Substitutions in a minibinder against a DUF3467 protein

An exposed strand edge and a mixed polar and nonpolar loop pose different chemical problems: the edge offers backbone hydrogen bonds, while the loop calls for a matching shape. This site, on a DUF3467 domain-containing protein from unclassified Nitrospinota, has both. All structures and outcomes here are model predictions, and none comes from an experiment.

Target sequence: MGKKEEPVAGELMLEISQLIEGGVYSNAANIIHSKSEFIFDFAIILPGKNAARVQSRIITNPLHAKQLLIALQNNISKYEQSFGEIKVDAAQPILKTPETMH

Starting binder, 90 residues: GAELRAYEVDEGIFLVVLRVRVNKEQLEELKRLAIENAREALDEGKMAYVTINNHEDEEGYEVEVRSLSTSRRLAEKFVRELQEFIRRNQ

The predicted pose of the binder on its target:
């Protein structure tokens, strides 16, 4: 009576619960590692509060963290091909920083 | 030593970056300074985003703080606070 649905070959099936489907806003991140783990704390800082609230903590291992970095880099490269370079370090600093020290 | 840089990365968007080696108490002070600066920007209706990368080793913490803001005034204030932090903690 019931049909077994076959997944499309080569596709990853992702499920998301209604609890987290709306996502969370984050305007701060704390990234920590030890020998065995990477921890990503995605946090929010709100007006009127001198605290950051962690919205989501993701714990993974170094291999998986590196694979995430590679995947993100590829995705950003495609974004930049479509929409132009994301500028993160200007060639023209605007604030003098006298931080050469002996 | 410490490496402190600041940029206008797009019109009206400012990035402050500090790379430094610190102990635990100093790491918590850096977090507080970054959070307070971002909160002040948000109080003024500006955009702010903070990333802190850190790892602990036998000698303490290697830390990078990246603060992105649409407030020139608060970016400049943060630079001065970080310069003082560096002076106090060397």
């Amino acid at each position: 009576m019931g049909k077994k649905e076959e997944p499309v070959a080569g596709e990853l099936m992702l499920e998301i619960s209604q609890l987290i489907e709306g996502g969370v806003y984050s305007n701060a991140a704390n990234i920590i590692h030890s020998k065995s783990e990477f921890i990503f704390d995605f946090a929010i800082i709100l007006p009127g509060k001198n605290a950051a609230r962690v919205q989501s903590r993701i714990i993974t291992n170094p291999l998986h963290a590196k694979q995430l970095l590679i995947a993100l880099q590829n995705n950003i490269s495609k974004y930049e091909q479509s929409f132009g370079e994301i500028k993160v370090d200007a060639a023209q600093p605007i604030l003098k920083t006298p931080e050469t020290m002996h | 030593g410490a490496e402190l840089r600041a940029y206008e990365v797009d019109e009206g968007i400012f990035l402050v970056v500090l790379r430094v080696r610190v102990n635990k108490e100093q790491l918590e002070e850096l977090k507080r300074l970054a959070i307070e600066n971002a909160r002040e920007a948000l109080d003024e209706g500006k955009m702010a985003y903070v990333t802190i990368n850190n790892h602990e080793d036998e000698e303490g913490y290697e830390v990078e703080v990246r603060s992105l803001s649409t407030s020139r005034r608060l970016a400049e204030k943060f630079v001065r606070e970080l310069q003082e932090f560096i002076r106090r903690n060397q």

At the start, binder strand 3 pairs with target N27–I31, helix 1 lies against target I45–A52, and strand 1 meets target V88–L95. Each mutant is built on the current lead and compared with it. Residues belong to the binder unless marked as the target's.

Mutant 1. E8M, A38N, I52V and R66E are made together. E8 in strand 1 rests on target I94, A38 in helix 1 rests on target I45, I52 in strand 3 pairs with target A29 and I31, and R66 in strand 4 grazes target V88 and D89. The set is computed to be unfavorable. No reliable complex emerges. A polar amide may suit the isoleucine poorly, but no substitution can be singled out.

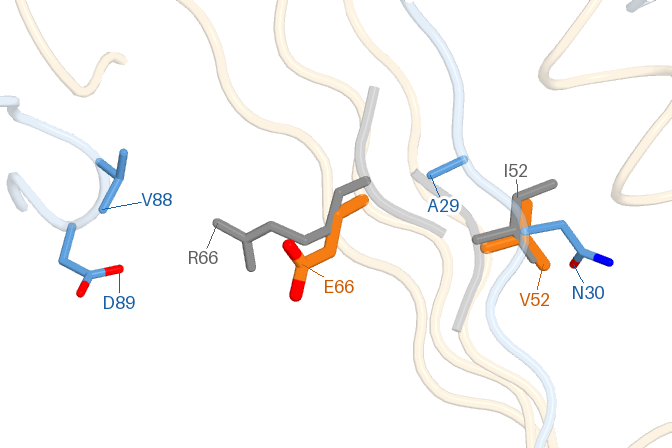
I52V and R66E near target A29, N30, V88 and D89, with old side chains gray, new ones orange and target residues blue. Dashes in these pictures mark polar contacts in a single prediction; the discussion ignores those that don't recur across predictions.

Mutant 2. N54I comes with R66Q and L68M. N54 in strand 3 hydrogen-bonds to target N30 and pairs with the backbone of target I31; in strand 4, R66 skims the target and L68 has no lasting contact. The mutant is less likely to bind, by the model, and its placement is uncertain. Isoleucine has no side-chain hydrogen-bonding group, which may contribute.

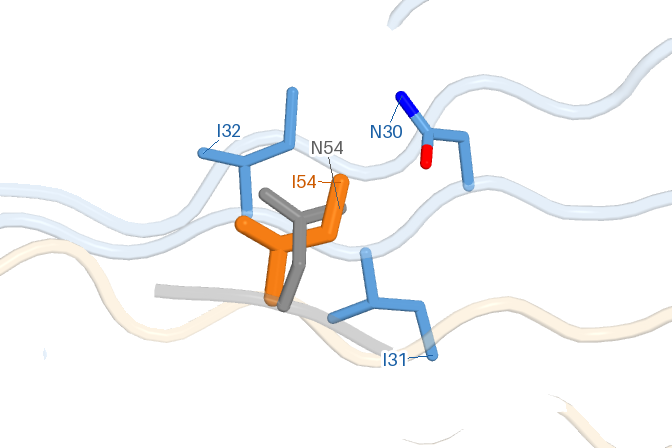
N54I beside target N30, I31 and I32.

Mutant 3. The substitutions are L4K, A6M, Y49L and N54D. In strand 1, L4 is clear of the target and A6 touches target L95. In strand 3, Y49 covers target S26–A28 and N54 bonds to target N30. The modelled interaction gets weaker, with no dependable pose. Losing the aromatic surface at 49 or the amide donor at 54 could each play a part.

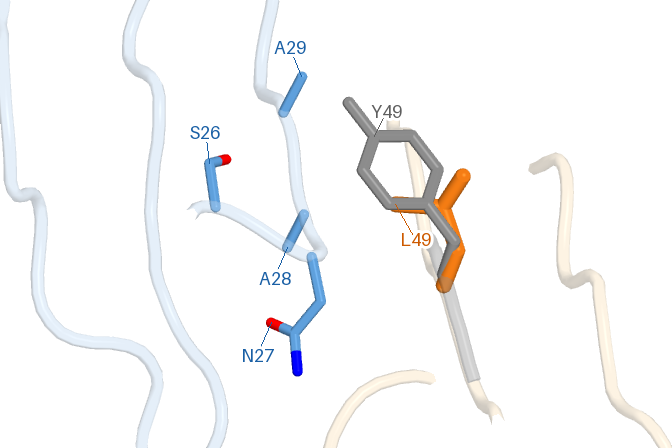
Y49L, overlaid on the earlier design's pose, with target S26–A29.

Mutant 4. L4E and R5K alter strand 1 positions that lack stable target contacts, while R39D replaces a helix 1 arginine that leans on target G48 and K49 and hydrogen-bonds to target N50. The result is inferior by the score. The model cannot place it with confidence, so whether the charge reversal matters remains open.

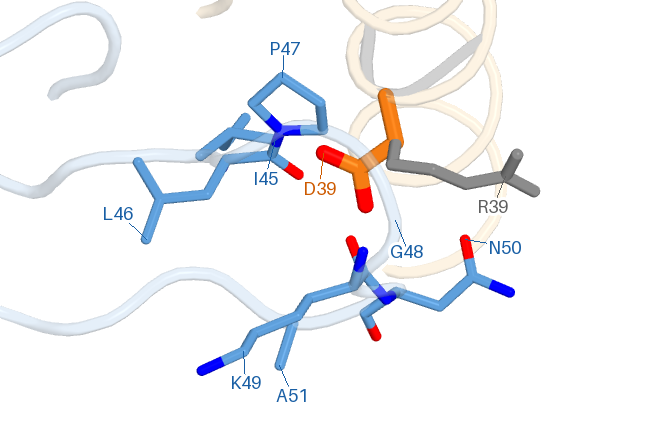
R39D, overlaid on the earlier design's pose, with target I45–A51.

Mutant 5. L4R, V9A, R39H and Y49M are combined. L4 is off the interface, V9 in strand 1 contacts target V88, R39 meets the target's G48–N50 loop, and Y49 lies over target S26–A28. The combination is predicted to diminish binding, and no clear binding mode results. Three contacting side chains change at once, possibly removing packing in several places.

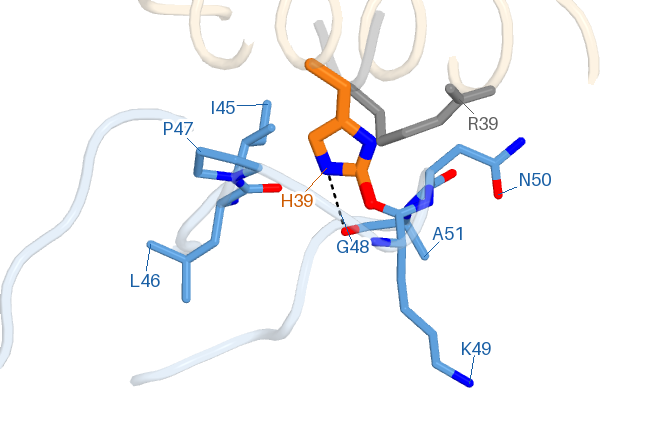
R39H beside target I45–A51.

Mutant 6. L4R, R39K, L42M and Q83R are tested. L4 has no target partner, R39 bonds to target N50, L42 in helix 1 sits against target I45, L46 and P47, and Q83 in helix 2 brushes target T97–E99. By the model, binding becomes less likely, and the pose is unresolved. Keeping the charge at 39 and a nonpolar chain at 42 is not enough in this combination.

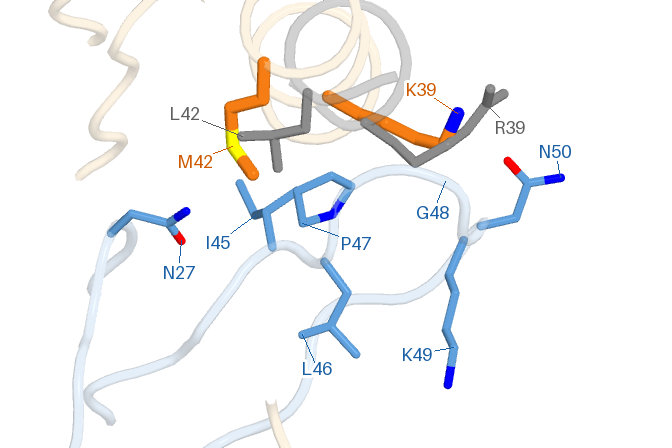
R39K and L42M with target N27 and I45–N50.

Mutant 7. V50L is paired with V79A. V50 in strand 3 makes backbone hydrogen bonds with target N27 and A29, and V79 in helix 2 only just reaches target L95. The pair is predicted to boost binding and becomes the current lead. L50 keeps the pairing and adds packing on target A28, while A79 settles against target L95; the contacts of A38 with target I45 and Y49 with target A28 lapse. Leucine may fill the space beside the strand better, and alanine may let helix 2 approach, but their shares cannot be separated.

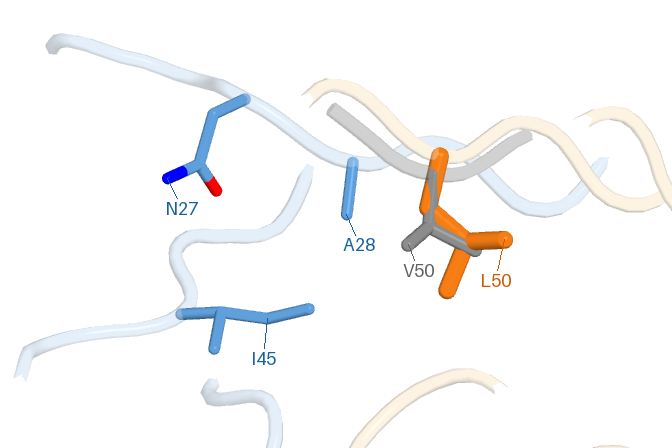
V50L with target N27, A28 and I45.

Mutant 8. Next come E8K, D43E and A48V. E8 now pairs with the backbone of target Q92, D43 in helix 1 hydrogen-bonds to the backbone of target G48, and A48 in strand 3 grazes target N27. Predicted binding is essentially unchanged, and the current lead stays. K8 extends the pairing to target A91, E43 keeps its bond and reaches target P47, and V48 remains peripheral. Additional contacts need not add up to a computed gain.

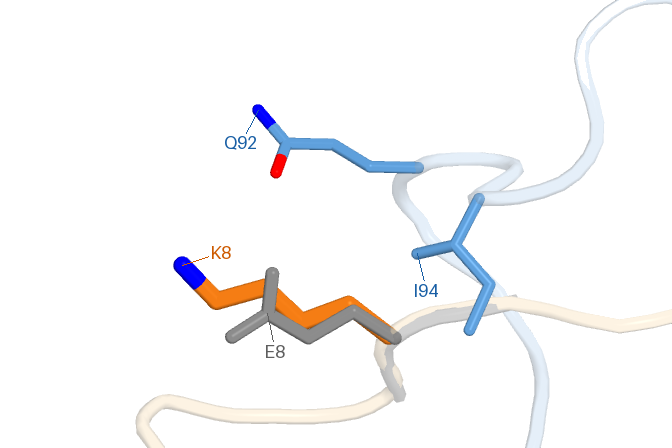
E8K near target Q92 and I94.

Mutant 9. L15M, D43E and N54Q go in together. L15 in strand 2 skims target V88, D43 bonds to target G48, and N54 engages target N30 and I31. The modelled interaction gets stronger, and all three substitutions are carried forward. Q54 retains the old bonds, packs on target I32 and extends the backbone pairing to target H33. E43 adds target P47 and M15 has no regular contact, while helix 1 sheds some loop contacts. Since D43E also appeared in the neutral mutant 8, the longer amide at 54 is a plausible, though unproven, source of the gain.

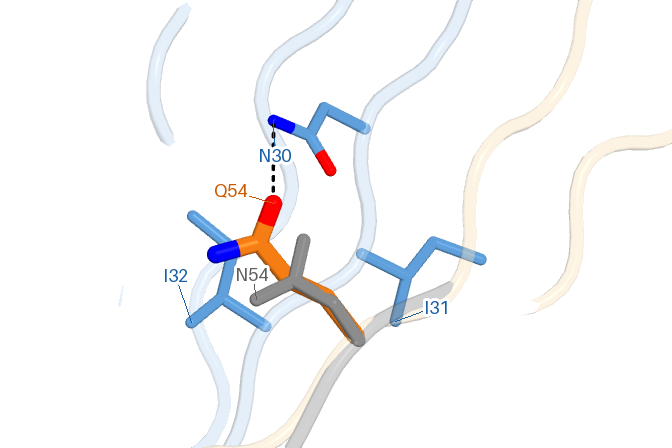
N54Q beside target N30, I31 and I32.

Mutant 10. This mutant carries D10E, A38Q, T51P and A79L. D10 in strand 1 touches target K87, A38 lightly meets target I45, T51 in strand 3 grazes target A29 and I31, and A79 rests on target L95. It is far inferior by the score, and no convincing complex forms. Proline lacks a backbone NH and may distort the pairing strand; the larger residues at 38 and 79 could also crowd the interface.

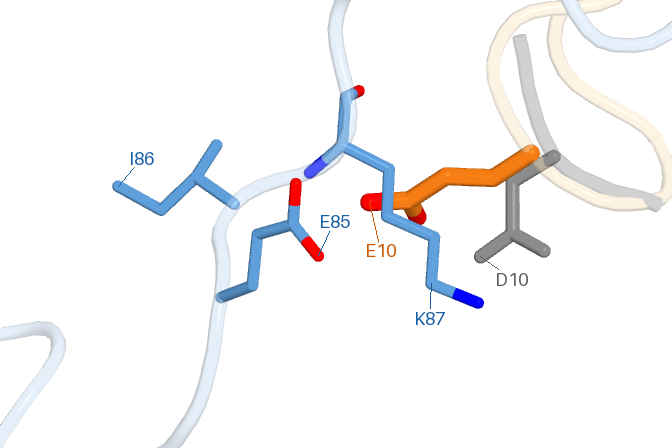
D10E, overlaid on the earlier design's pose, with target E85, I86 and K87.

Mutant 11. R39A is made alone, removing an arginine that lies along target K49 and N50 and hydrogen-bonds to the latter. The substitution is computed to be favorable and joins the current lead. A39 packs on target G48 and forms a backbone hydrogen bond with it; E36 regains target N50, and E43 packs on target G48. A small side chain probably lets the loop nestle against the helix. Aspartate, histidine and lysine, tried here in mixed sets, would not leave as much room.

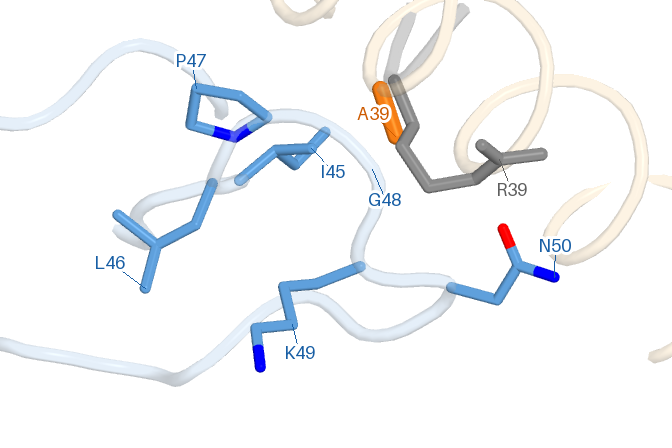
R39A beside target I45–N50.

Mutant 12. L50F, Q54F and Q83I are introduced. L50 pairs with target N27 and A29 and here touches target I45, Q54 engages target N30–I32, and Q83 just reaches target M101. The mutant is much less likely to bind, by the model, which finds no trustworthy arrangement. Two rigid rings may overfill the space along strand 3, and phenylalanine cannot replace the amide's bond to target N30.

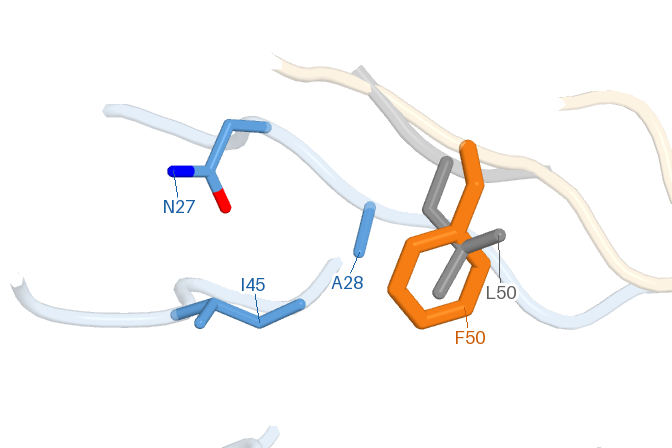
L50F with target N27, A28 and I45.

Mutant 13. The set is I13T, M47E, A48V and N89Y. I13 in strand 2, M47 in a loop and N89 in helix 2 make no sustained target contact, and A48 skims target N27. The mutant is superior by the score, so all four are kept. The new side chains stay just as remote. Elsewhere, E8 adds backbone pairing with target A91 and Y49 regains target A28, while D10 loses a salt bridge to target K87. The substituted residues' own contacts do not explain the gain.

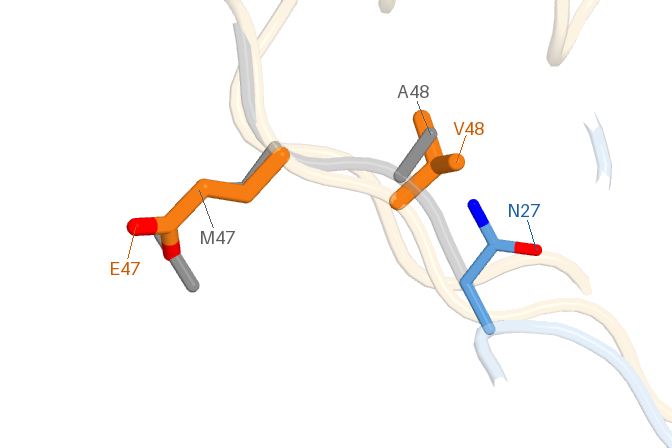
A48V and M47E near target N27.

Mutant 14. A38T, Q54L and E76K change three contacting residues: A38 on target I45, Q54 on target N30–I32, and E76 in helix 2 on target I94. Together they are predicted to diminish binding. T38 and K76 keep their partners. L54 retains the pairing with target I31 and the packing on target I32, but loses the hydrogen bond to target N30. That loss is a likely contributor, consistent with the earlier mutants that put nonpolar residues at 54.

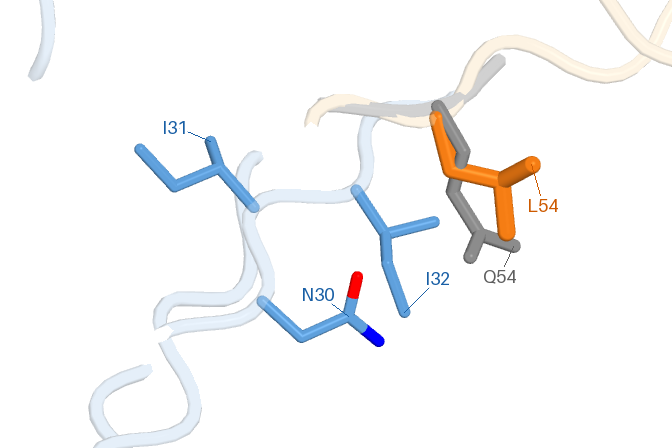
Q54L beside target N30, I31 and I32.

Mutant 15. E8S, L42Y, L50A and A75R are applied. E8 pairs with target A91 and Q92, L42 contacts target I45 and P47, L50 pairs with the target strand and packs on its A28, and A75 in helix 2 grazes target I94. The modelled interaction gets much weaker, leaving the binder without a settled position. Alanine may leave a gap at 50, while tyrosine and arginine may be too bulky for their sites.

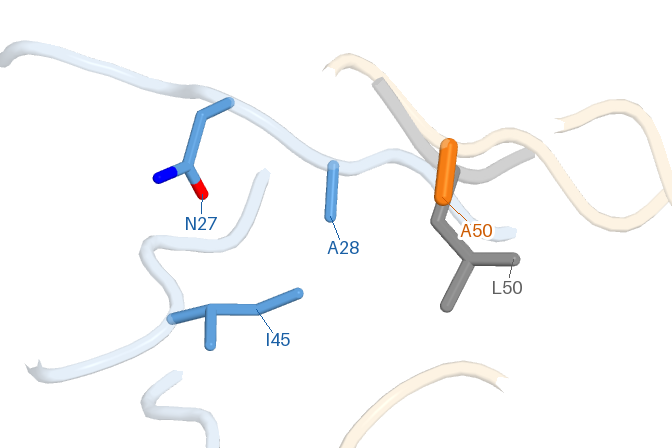
L50A with target N27, A28 and I45.

Mutant 16. E8K returns with F14Y. E8 pairs with target A91 and Q92, and F14 in strand 2 lies on target I94. The score stays about level, and neither substitution is adopted. Both new residues keep the old contacts, and R72 also reaches target I94. Backbone pairing and ring packing apparently tolerate the charge reversal and the added hydroxyl.

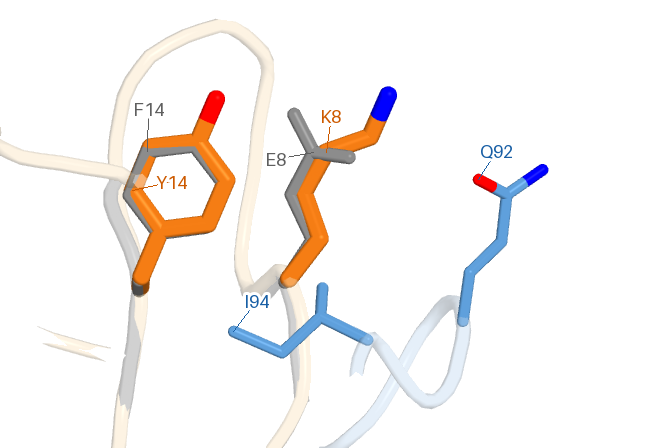
E8K and F14Y near target Q92 and I94.

Mutant 17. E8K now accompanies E62V and Q83E. E8 pairs with target A91 and Q92, E62 in strand 4 is away from the target, and Q83 brushes target L95–P98. This mutant is more likely to bind, by the model, and becomes the current lead. K8 keeps the same pairing, V62 gains no partner, and E83 only skims target L95 and T97. The contacts offer no explanation. Valine's preference for strands could help the fold, and the two earlier neutral sets give little reason to credit E8K alone.

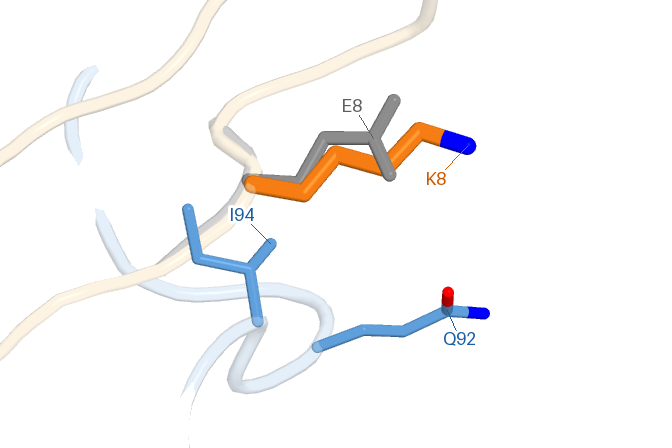
E8K near target Q92 and I94.

Mutant 18. A39L, N53F and E83R are combined. A39 fits against target G48 with a backbone hydrogen bond, N53 in strand 3 grazes target I31, and E83 skims target L95 and T97. The set is computed to be strongly unfavorable. L39 contacts target I45 and N50 but loses the bond to target G48, and F53 packs on target I31. I35 loses target I45 and N50, and K31 loses its bond to target N30. Leucine probably wedges the loop away from helix 1, in keeping with mutant 11, although it is not tested alone.

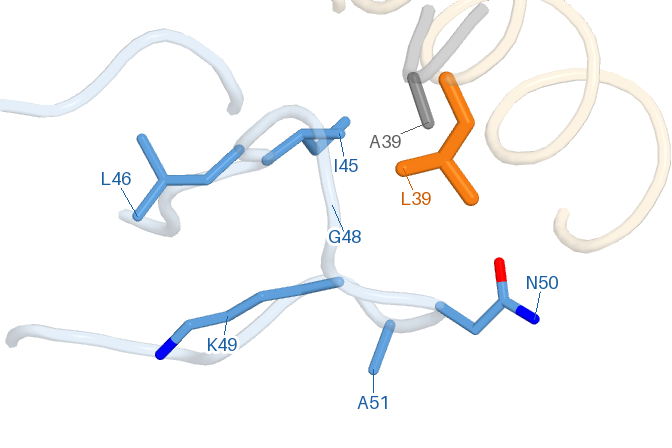
A39L with target I45, L46 and G48–A51.

Mutant 19. A6G removes the methyl group from a residue that packs on target I94 and pairs with its backbone. Predicted binding hardly moves, and the current lead is retained. G6 only brushes target P93–L95, so the alanine's contacts appear to contribute little.

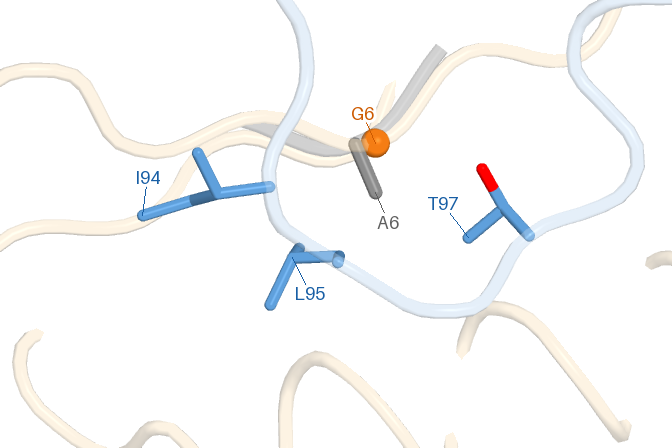
A6G near target I94, L95 and T97.

The best design is mutant 17, which is far superior to the start by the score and has a confidently predicted interface. It carries E8K, I13T, L15M, R39A, D43E, M47E, A48V, V50L, N54Q, E62V, V79A, Q83E and N89Y.

Final sequence: GAELRAYKVDEGTFMVVLRVRVNKEQLEELKRLAIENAAEALEEGKEVYLTINQHEDEEGYVVEVRSLSTSRRLAEKFARELEEFIRRYQ

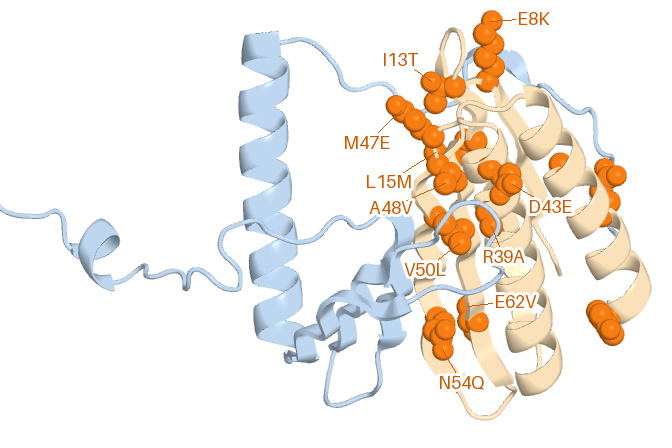
The whole final complex, with the target pale blue, the binder pale orange and side chains that differ from the start as orange spheres.

For this target, the predictions favor an unbroken strand paired with target N27–H33 through binder positions 50, 52 and 54. The best design has a medium aliphatic leucine at 50, a glutamine at 54 that bonds to target N30 and packs on target I32, and an aromatic Y49 over target N27 and A28. Against the target's I45–A52 loop, they favor a small residue at 39, the only gain traced to a single substitution, flanked by nonpolar I35, A38 and L42 and by an E43 that accepts a hydrogen bond from the target backbone. Along target K87–L95, strand 1 supplies backbone pairing that tolerates either charge at 8, while F14 and a compact A79 cover target I94 and L95.

The predictions discourage bulk at 39 and, less certainly because they appear only in mixed sets, proline in strand 3, nonpolar residues or aspartate at 54, phenylalanine or alanine at 50, and larger polar residues at 38.